Reading a binder against the methionine sulfoxide reductase MsrB, one change at a time

The binder covers a surface that mixes two characters. Part of it is greasy, built from phenylalanines, a tryptophan and a methionine; around and between these stand several positively charged arginines, with a stretch of small, polar loop residues nearby. The target is peptide methionine sulfoxide reductase MsrB, an enzyme that repairs oxidized methionine. The binder is a 78-residue minibinder made of helices.

Nothing here has been measured in a laboratory: the structures are computed, and each effect is called from how a structure prediction model scores the interface. Whether any of these designs really binds is unknown.

Target sequence: MAPKIQKTEAEWKQQLTDEQFRITRKKGTERAFTGAYHDNKAPGTYRCVCCGTPLFSAETKYESGTGWPSFWAPLSESAIRYESDNSFFMRRVEVLCAACDAHLGHVFEDGPRPTGQRYCLNSAALTFEPVAE
Starting binder sequence: QKELDKEMSKAIEYLIKLIKKARKLPSKKERRKAYFNIANLMDDYLESFSEDDEERFKALAKAIDKLYKMIEKELKKQ

Computed backbone of the complex, before any changes:
């Protein structure tokens, strides 16, 4: 397991935009349909905006219509960490970057095959590295 | 309606699409599960727009309430 990346709140604020900080370090929710990647269809890799860890491949991205980028699987199970977030009607499972604990979004069980999962993430928690070749 | 912006309108349109799709599901159990997921998405949209202009947010909330009333009866059935 790779070592944890730890920084103070002040160090994260210096590195991140206000919106990136609000979302990744304060568990905010990106305004629907406004993020850079909810409709991005280019091939490539989505990385944690905080630490750069590769988290999701465009190969598992799909159009959910929700207004947030959606994936049916992470790049690896070791890239992601989970915590419970019990909402009033449904049990939500928070998805975090395993390396730096950035809040990414939530995972739901209404996704497509093969996994049946929908990783519903904030664009502001991600950067996108297109296939350059 | 005139007070909803583009993103709020897309959210409403998507919720309507999901409700129409859910009504076509063959079993009560499947429809109820879909409606619960739709209700949670309604909450997510309200959360994501909650820092918007007060009048626009109220218009969105009113529109979402109308949609919720369309599925409310089946959410409460056994």
């Amino acid at each position: 397991m790779a070592p944890k990346i730890q920084k103070t709140e002040a160090e994260w604020k210096q590195q991140l935009t206000d919106e990136q900080f609000r979302i990744t370090r304060k568990k905010g929710t990106e305004r629907a349909f406004t993020g850079a990647y909810h409709d991005n269809k280019a091939p490539g890799t989505y990385r944690c905006v905080c630490c750069g860890t590769p988290l999701f491949s465009a190969e598992t991205k799909y159009e959910s219509g929700t207004g947030w980028p959606s994936f049916w699987a992470p790049l690896s199970e070791s890239a992601i960490r989970y915590e419970s977030d019990n909402s009033f009607f449904m049990r939500r499972v928070e998805v975090l970057c395993a390396a730096c604990d950035a809040h990414l979004g939530h995972v739901f069980e209404d996704g497509p095959r093969p996994t049946g999962q929908r990783y519903c993430l904030n664009s502001a928690a991600l950067t996108f590295e297109p296939v350059a070749e | 309606q005139k007070e909803l912006d583009k993103e709020m309108s897309k959210a409403i349109e998507y919720l309507i699409k999901l409700i129409k799709k859910a009504r076509k599901l063959p079993s009560k159990k499947e429809r109820r599960k879909a409606y619960f997921n739709i209700a949670n998405l309604m909450d997510d949209y309200l959360e994501s727009f909650s820092e918007d202009d007060e009048e626009r947010f109220k218009a969105l909330a009113k529109a979402i309430d109308k949609l919720y009333k369309m599925i409310e009866k089946e959410l409460k059935k056994q």

On the target, the greasy residues are F33, W68, F88, F89, M90 and F108, the arginines are R22, R31, R92 and R118, and the loop stretch is S64, G65 and T66. In the starting model, the binder's helix 2 does most of the work: Y45 packs against the target's A32, F33, T66 and W68, F49 covers R31 and A32, and D44 pairs with R92. Helix 1 adds Y14 over G65 and T66, while the acids D5, E7 and D52 all pair with R31.

Each round below changes the incumbent, meaning the best design so far. A variant becomes the new incumbent only if it is predicted to do better.

Q: Round 1 makes the changes A11M/F49Y, one in helix 1 and one in helix 2. What happens when a small alanine becomes a long methionine and a phenylalanine gains a hydroxyl?

A: A11M/F49Y is expected to be a far weaker binder, so the starting design remains the incumbent. Before the change, the binder's A11 only grazes the target's F33, while F49 packs on R31 and A32. Afterward the model finds no dependable placement for either residue. Extra bulk at position 11 may be part of the trouble, but the two changes can't be separated.

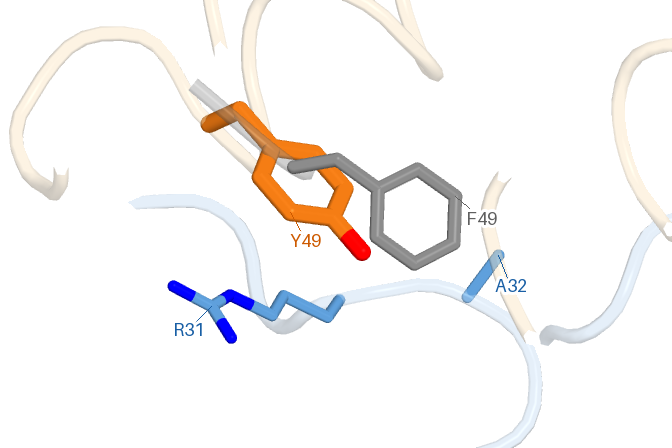
Close-up of F49Y beside the target's R31 and A32, with the old side chain gray, the new one orange and the target's residues blue. Throughout, dashed lines are the polar contacts of just the one model drawn; the discussion ignores those that don't recur across predictions.

Q: Round 2 tries D5Y/N40T. D5 is in the loop before helix 1 and N40 is in helix 2. Does trading an acid for an aromatic, and an amide for a smaller threonine, matter?

A: D5Y/N40T is expected to bind about as well as the incumbent, which stays in place. The salt bridge from the binder's D5 to the target's R31 disappears, leaving Y5 with only a glancing touch there. T40 still packs on M90, as N40 did. One lost charge pair is perhaps affordable because E7 and D52 also pair with R31 in the incumbent.

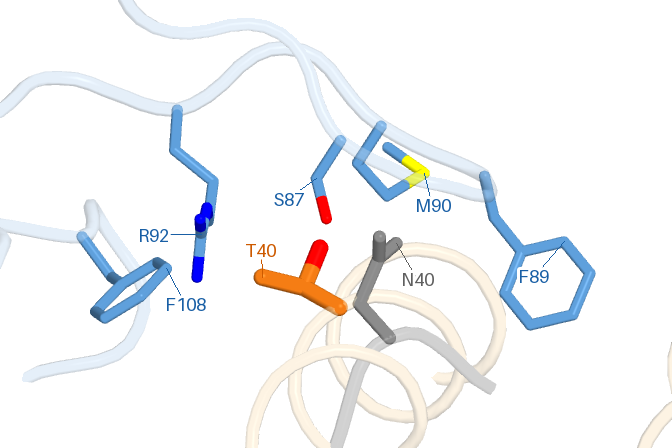
Close-up of N40T with the target's S87, F89, M90, R92 and F108.

Q: Round 3 makes N40Q/D44E/D52E. Each keeps its chemical group and adds one carbon of length. Is that enough to shift the prediction?

A: N40Q/D44E/D52E is expected to be a stronger binder, and it becomes the new incumbent with all three changes. Q40 keeps the contact with the target's M90 and adds F108. E44 keeps W68 and the salt bridge to R92, and also reaches F108. E52 holds R31 just as D52 did. The likely benefit is the longer reach at 40 and 44, though no variant isolates either one.

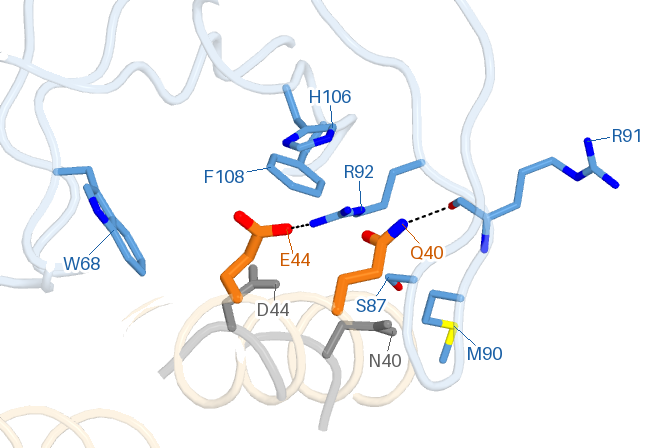
Close-up of D44E and N40Q with the target's W68, S87, M90, R91, R92, H106 and F108.

Q: Round 4 changes F36K/Q40N/F49M, all in helix 2. How does the design take a new positive charge, a shorter amide and the loss of an aromatic ring?

A: F36K/Q40N/F49M is expected to be a far weaker binder, and the incumbent stays. K36 still packs on the target's M90 and N40 still meets M90 and F108, but M49 keeps only R31 and gives up A32. Elsewhere, E7 loses F33 and E52 loses its packing on R31. A charged lysine is a poor match for greasy M90, which may contribute, but the blame is shared among three changes.

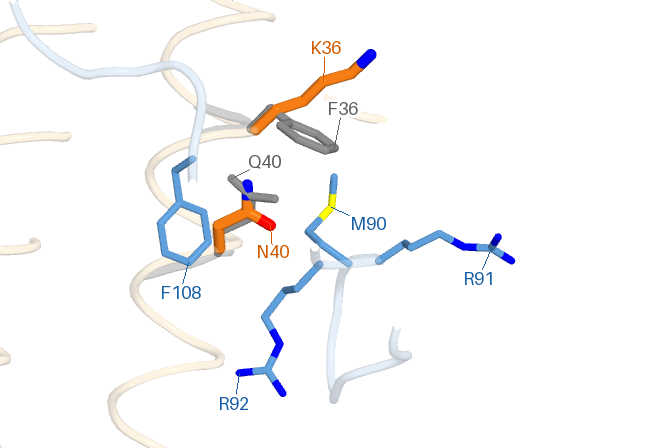
Close-up of Q40N and F36K with the target's M90, R91, R92 and F108.

Q: Round 5 combines E7P/F49M. Here a charged residue in helix 1 becomes a rigid proline, and F49 again becomes methionine. Which way does the prediction move?

A: E7P/F49M is expected to bind about equally well, so the incumbent is kept. P7 gives up the salt bridge to the target's R31 and the contact with F33, keeping only T34. M49 still covers R31 and A32, while S48 loses R31. Methionine is also nonpolar, which may be why it can stand in for phenylalanine here, unless E7P is hiding a cost.

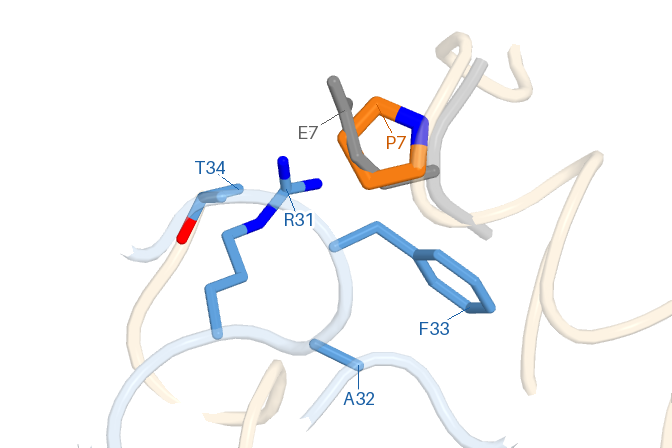
Close-up of E7P with the target's R31, A32, F33 and T34.

Q: Round 6 makes Q40E/F49Y, both in helix 2. One change adds a negative charge and the other adds a hydroxyl. Do they help?

A: Q40E/F49Y is expected to be a far weaker binder, leaving the incumbent unchanged. The contacts don't explain this. E40 still packs on the target's M90 and F108, and Y49 still covers R31 and A32, even gaining a hydrogen bond from its side chain to the backbone of A32. An added contact, then, does not guarantee a better prediction.

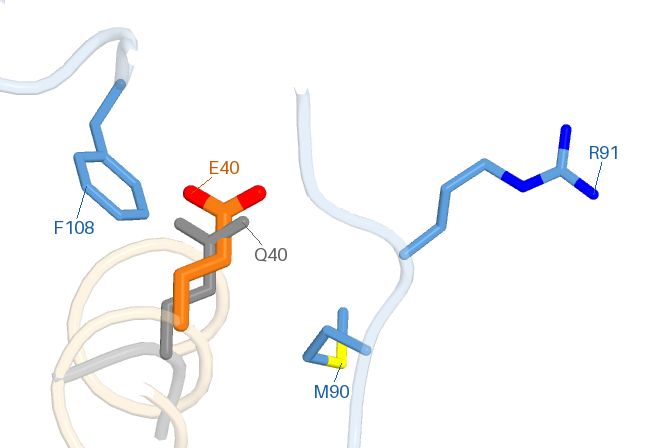
Close-up of Q40E with the target's M90, R91 and F108.

Q: Round 7 changes E7H/Q40V/E47Q. Two acids lose their negative charge, and an amide becomes a plain hydrocarbon. What is the result?

A: E7H/Q40V/E47Q is expected to be a far weaker binder, and the incumbent holds. H7 keeps F33 of the target but loses R31 and T34, and D5 drops its own salt bridge with R31, though L4 now packs there. V40 retains M90 and F108. At 47, the salt bridge to R92 shrinks to a hydrogen bond, and the one to T29 goes. Round 5 also loses E7's charge without harm, so the lost charge at 47 is a likelier suspect, though not an isolated one.

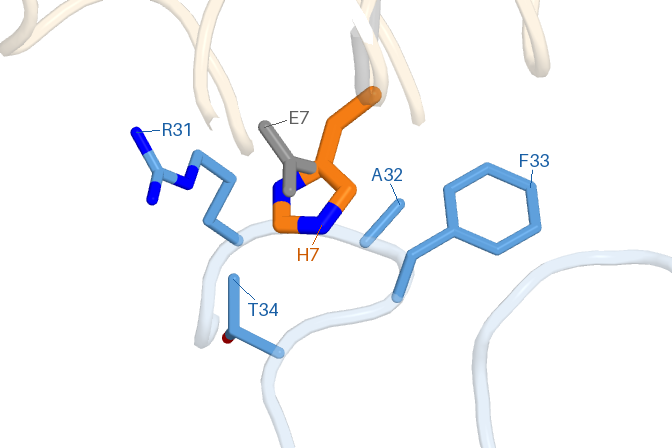
Close-up of E7H with the target's R31, A32, F33 and T34.

Q: Round 8 makes Y14S/S48L/F49W. Helix 1 swaps an aromatic for a tiny polar residue, while helix 2 takes two larger side chains. Can the design absorb that?

A: Y14S/S48L/F49W is expected to be a far weaker binder, so the incumbent stays. In the incumbent, Y14 packs on the target's G65 and T66 and hydrogen-bonds to the backbone of S64, S48 touches R31 and W68 and bonds to the backbone of A32, and F49 covers R31 and A32. In the variant none of the three has a reliable position. Losing the ring at 14 is one plausible cause among three.

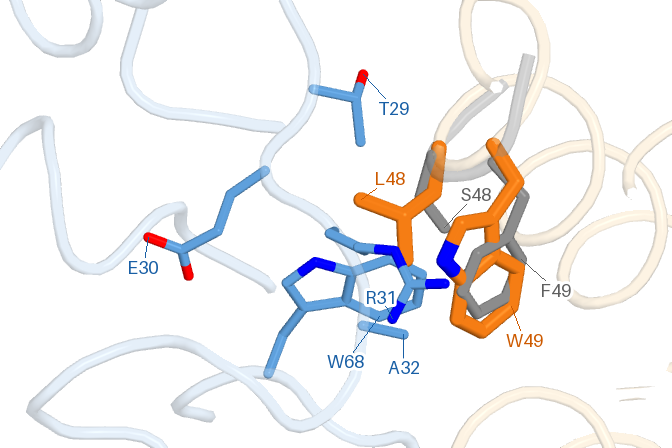
Close-up of S48L and F49W, laid onto the earlier design's pose, with the target's T29, E30, R31, A32 and W68.

Q: Round 9 changes Y14N/E47P/Y68R, one in each helix. Two aromatics become polar or charged, and an acid in mid-helix becomes proline. What should we expect?

A: Y14N/E47P/Y68R is expected to be a far weaker binder, and the incumbent is retained. The incumbent's Y14 sits over the target's G65 and T66, E47 pairs with R92, and Y68 of helix 3 packs on F89. The model can place none of the replacements with confidence. Proline tends to disrupt the middle of a helix, which may weigh heavily here, but any of the three could be responsible.

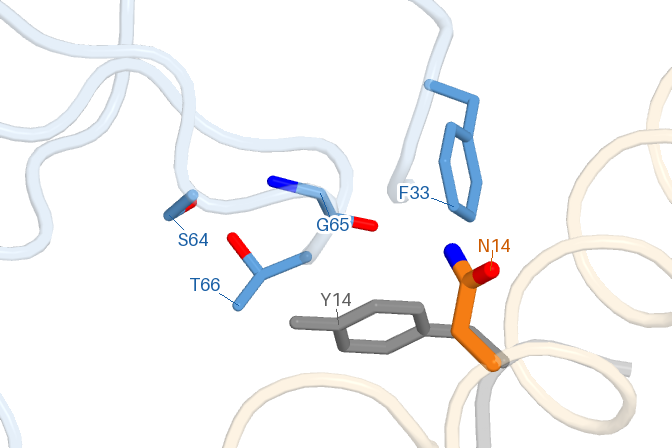
Close-up of Y14N, laid onto the earlier design's pose, with the target's F33, S64, G65 and T66.

Q: Round 10 makes N37F/Y45V in helix 2. One position gains an aromatic ring and another loses one. Do they cancel?

A: N37F/Y45V is expected to bind about as well as before, so the incumbent does not change. V45 merely brushes the target's W68, where Y45 also covers A32, F33 and T66. Meanwhile F37 leaves D110 for T66 and R118, Y14 gains F33, and L41 gains W68. D5 and E7 lose contacts as well. The new ring at 37 may offset the one lost at 45, so this round does not show that Y45 is dispensable.

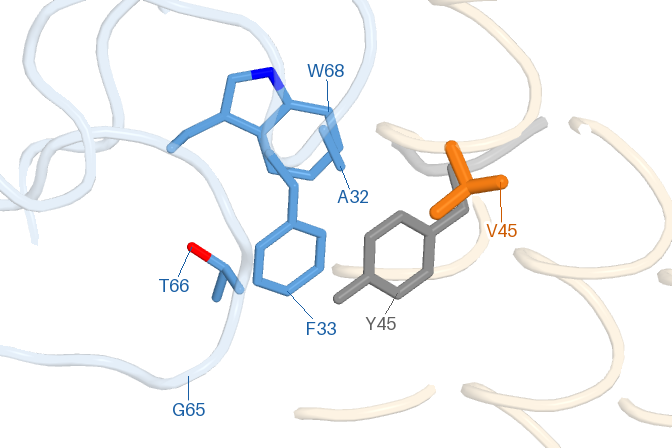
Close-up of Y45V with the target's A32, F33, G65, T66 and W68.

Q: Round 11 changes F36Q/D43L, both in helix 2. A greasy residue turns polar and a charged one turns greasy. Which effect wins?

A: F36Q/D43L is expected to be a stronger binder, and it is the new incumbent, carrying both changes on top of round 3's. Q36 loses F36's contact with the target's M90. D43 gives up several hydrogen bonds around S87, F88, F89 and M90, and L43 packs on M90 instead. E44 also gains M90, and E47 gains F88. A nonpolar side chain probably suits M90 better than an acid does, though F36Q comes along with it.

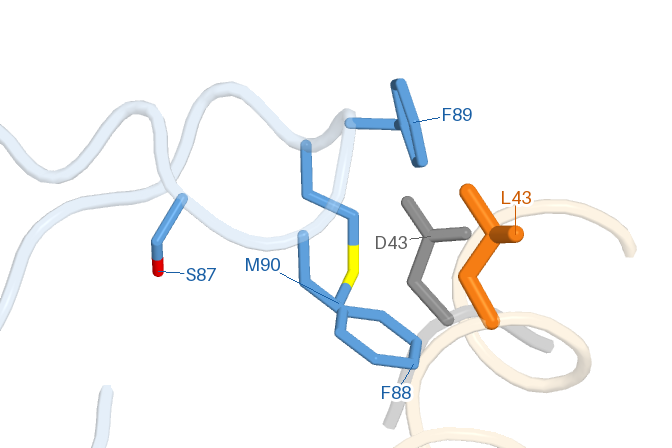
Close-up of D43L with the target's S87, F88, F89 and M90.

Q: Round 12 makes Q40M/L43G. A nonpolar side chain arrives at 40 while the one at 43 is stripped away. Where does that leave the design?

A: Q40M/L43G is expected to bind about equally well, and the incumbent stays. M40 packs on the target's M90 and F108 and adds R92, while G43 hardly meets M90 at all. N37 regains D110, but E51 loses its salt bridge with R22. Greasy contact gained at 40 may make up for what is lost at 43.

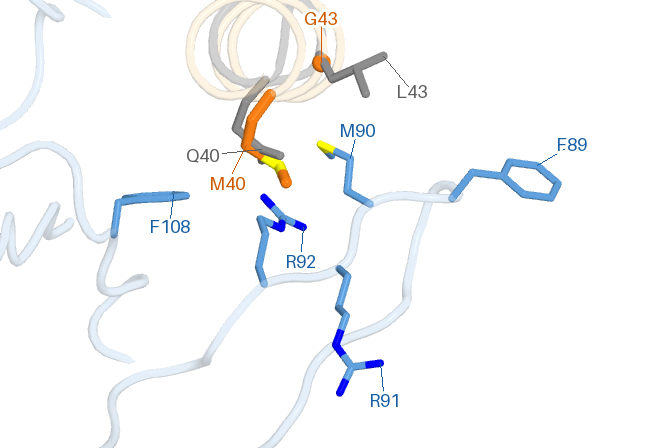
Close-up of Q40M and L43G with the target's F89, M90, R91, R92 and F108.

Q: Round 13 changes D5N/S48Q. The loop acid loses its charge and a small serine in helix 2 becomes a longer amide. Is either tolerated?

A: D5N/S48Q is expected to be a far weaker binder, so the incumbent remains. D5 pairs with the target's R31 beforehand and S48 packs on R31 and W68; afterward neither replacement is placed reliably. Since D5Y costs little in round 2, the lost charge alone is an unconvincing explanation. Greater size at 48 may matter, but the pair is not separated.

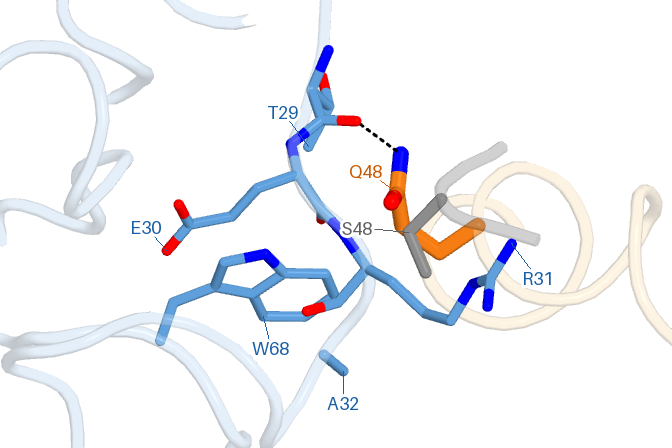
Close-up of S48Q with the target's T29, E30, R31, A32 and W68.

Q: Round 14 makes Q40N/L43D, which shortens one amide and puts an acid back at 43. Does the design notice?

A: Q40N/L43D is expected to be a weaker binder, and the incumbent is kept. N40 holds the target's M90 but loses F108, and D43 moves from M90 to F89. E44 loses M90 and E47 loses F88, while Q36 gains M90. This fits the idea that a charged side chain at 43 suits the greasy patch poorly, with the shorter residue at 40 possibly adding to the cost.

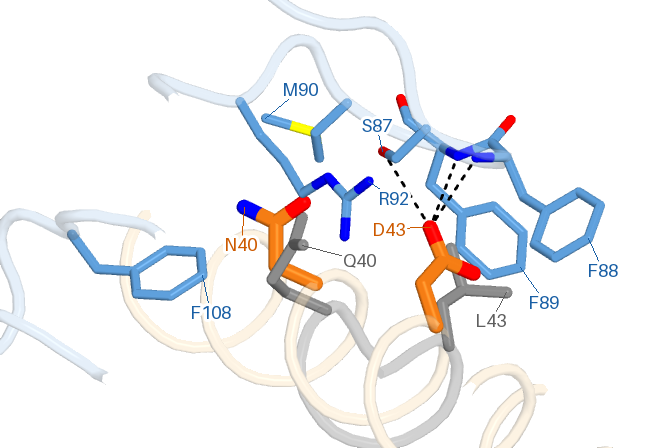
Close-up of Q40N and L43D with the target's S87, F88, F89, M90, R92 and F108.

Q: Round 15 changes E7P/Y14F in helix 1. Proline returns at 7, and the tyrosine at 14 loses only its hydroxyl. What does the model say?

A: E7P/Y14F is expected to be a stronger binder, and it becomes the incumbent, adding both changes to those already carried. P7 loses the target's R31 and F33 but keeps T34. F14 still packs on G65 and T66 without the hydrogen bond to the backbone of S64. The ring seems to matter more than the hydroxyl at 14, although the gain belongs to the pair.

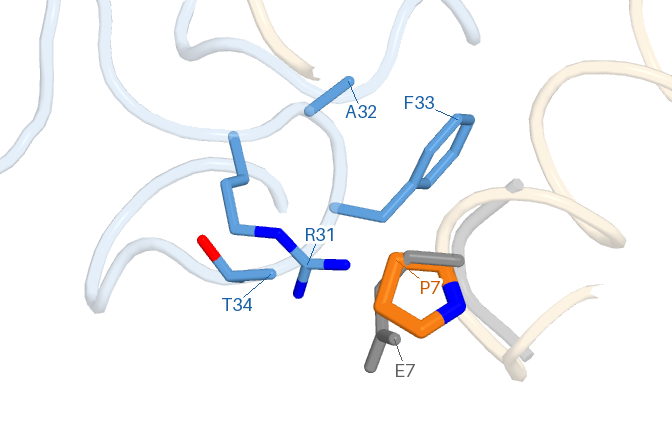
Close-up of E7P with the target's R31, A32, F33 and T34.

Q: Round 16 makes L43M/L46F, trading one nonpolar side chain for another at two places in helix 2. Is there a difference?

A: L43M/L46F is expected to bind about as well, so the incumbent stands. M43 packs on the target's M90 just as L43 does. L46 scarcely meets F88 to begin with, and F46 has no lasting contact. With the nonpolar character preserved, little probably changes.

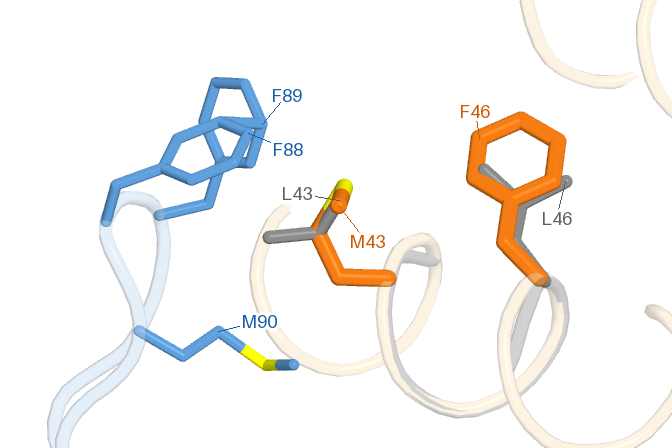
Close-up of L43M and L46F with the target's F88, F89 and M90.

Q: Round 17 changes R23K/L43M. R23, in helix 1, keeps its positive charge. Does this pairing behave differently?

A: R23K/L43M is expected to bind about equally well, with no change of incumbent. Residue 23 has no steady contact with the target before or after, and M43 again keeps M90. Both changes preserve the type of side chain, which likely explains the small effect.

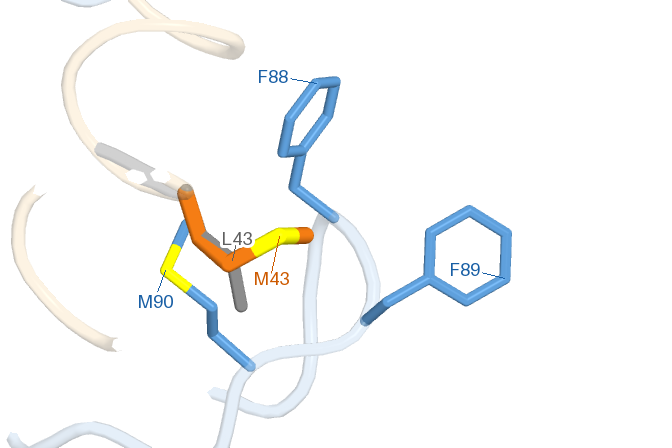
Close-up of L43M with the target's F88, F89 and M90.

Q: Round 18 makes A11Y/Y35F. A small residue in helix 1 becomes a large aromatic, and a tyrosine in helix 2 loses its hydroxyl. Does the interface gain from the new ring?

A: A11Y/Y35F is expected to be a far weaker binder, and the incumbent remains. A11 lightly touches the target's F33, and Y35 has no steady contact; the model places neither replacement confidently. As with methionine in round 1, there may be too little room for bulk at 11, though each time a second change is present.

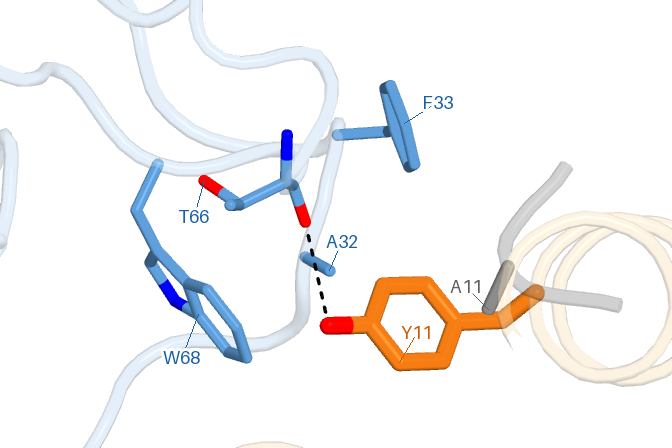
Close-up of A11Y with the target's A32, F33, T66 and W68.

Q: Round 19 changes L41H/K76A, one in helix 2 and one in helix 3. Can a polar ring replace a greasy side chain?

A: L41H/K76A is expected to bind about as well as the incumbent, which stays. L41 packs on the target's T66, whereas H41 lightly touches T66, D110 and R118, and N37 gains a hydrogen bond to D110. Residue 76 meets nothing on the target in either design. The new polar contacts may balance the lost packing.

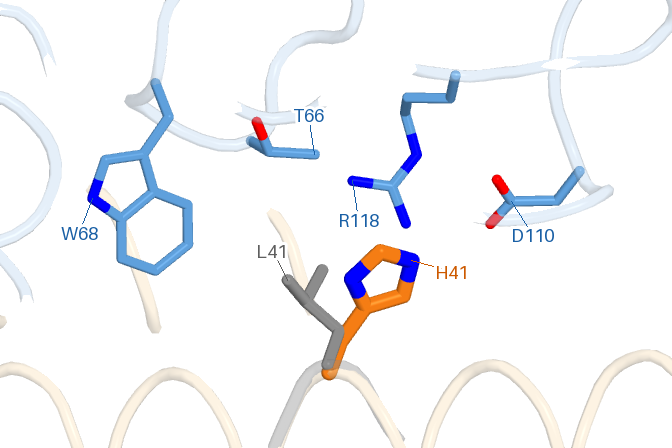
Close-up of L41H with the target's T66, W68, D110 and R118.

The best design overall is the one from round 15. It carries E7P/Y14F/F36Q/N40Q/D43L/D44E/D52E and is expected to be a far stronger binder than the starting design.

Final binder sequence: QKELDKPMSKAIEFLIKLIKKARKLPSKKERRKAYQNIAQLMLEYLESFSEEDEERFKALAKAIDKLYKMIEKELKKQ

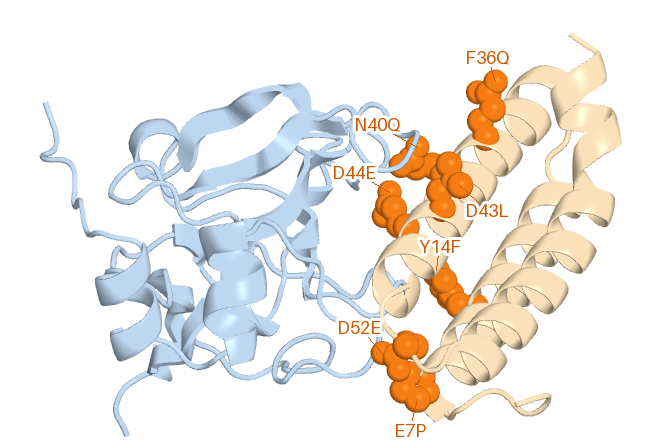
The whole final complex, with the target pale blue, the binder pale orange, and the side chains that differ from the start shown as orange spheres.

What does this target want from a binder? The predictions favor a helix 2 that offers greasy and acidic side chains, each facing its match. Near the target's M90, position 43 does best with leucine or methionine, and aspartate looks poor. Position 40 favors glutamine, with methionine a possible alternative; glutamate and valine appear only in much weaker variants. At 44, glutamate reaches W68, M90 and F108.

Aromatics carry the other half. Position 14 wants a ring over G65 and T66, and serine and asparagine both appear in failing combinations. Y45 makes the broadest contact, and its loss is tested only alongside a new ring at 37. F49 is best left nonpolar: methionine is tolerated once, while tyrosine and tryptophan appear only in far weaker variants.

Acids suit the arginines: in the final model D5 and E52 pair with R31, E47 with R92, and E51 with R22. They are not equally important, since position 7 accepts proline and D5 gives mixed results. Keep 11 and 48 small, and avoid proline at 47. Because most changes arrive in company, these are leanings to test one at a time, not settled rules.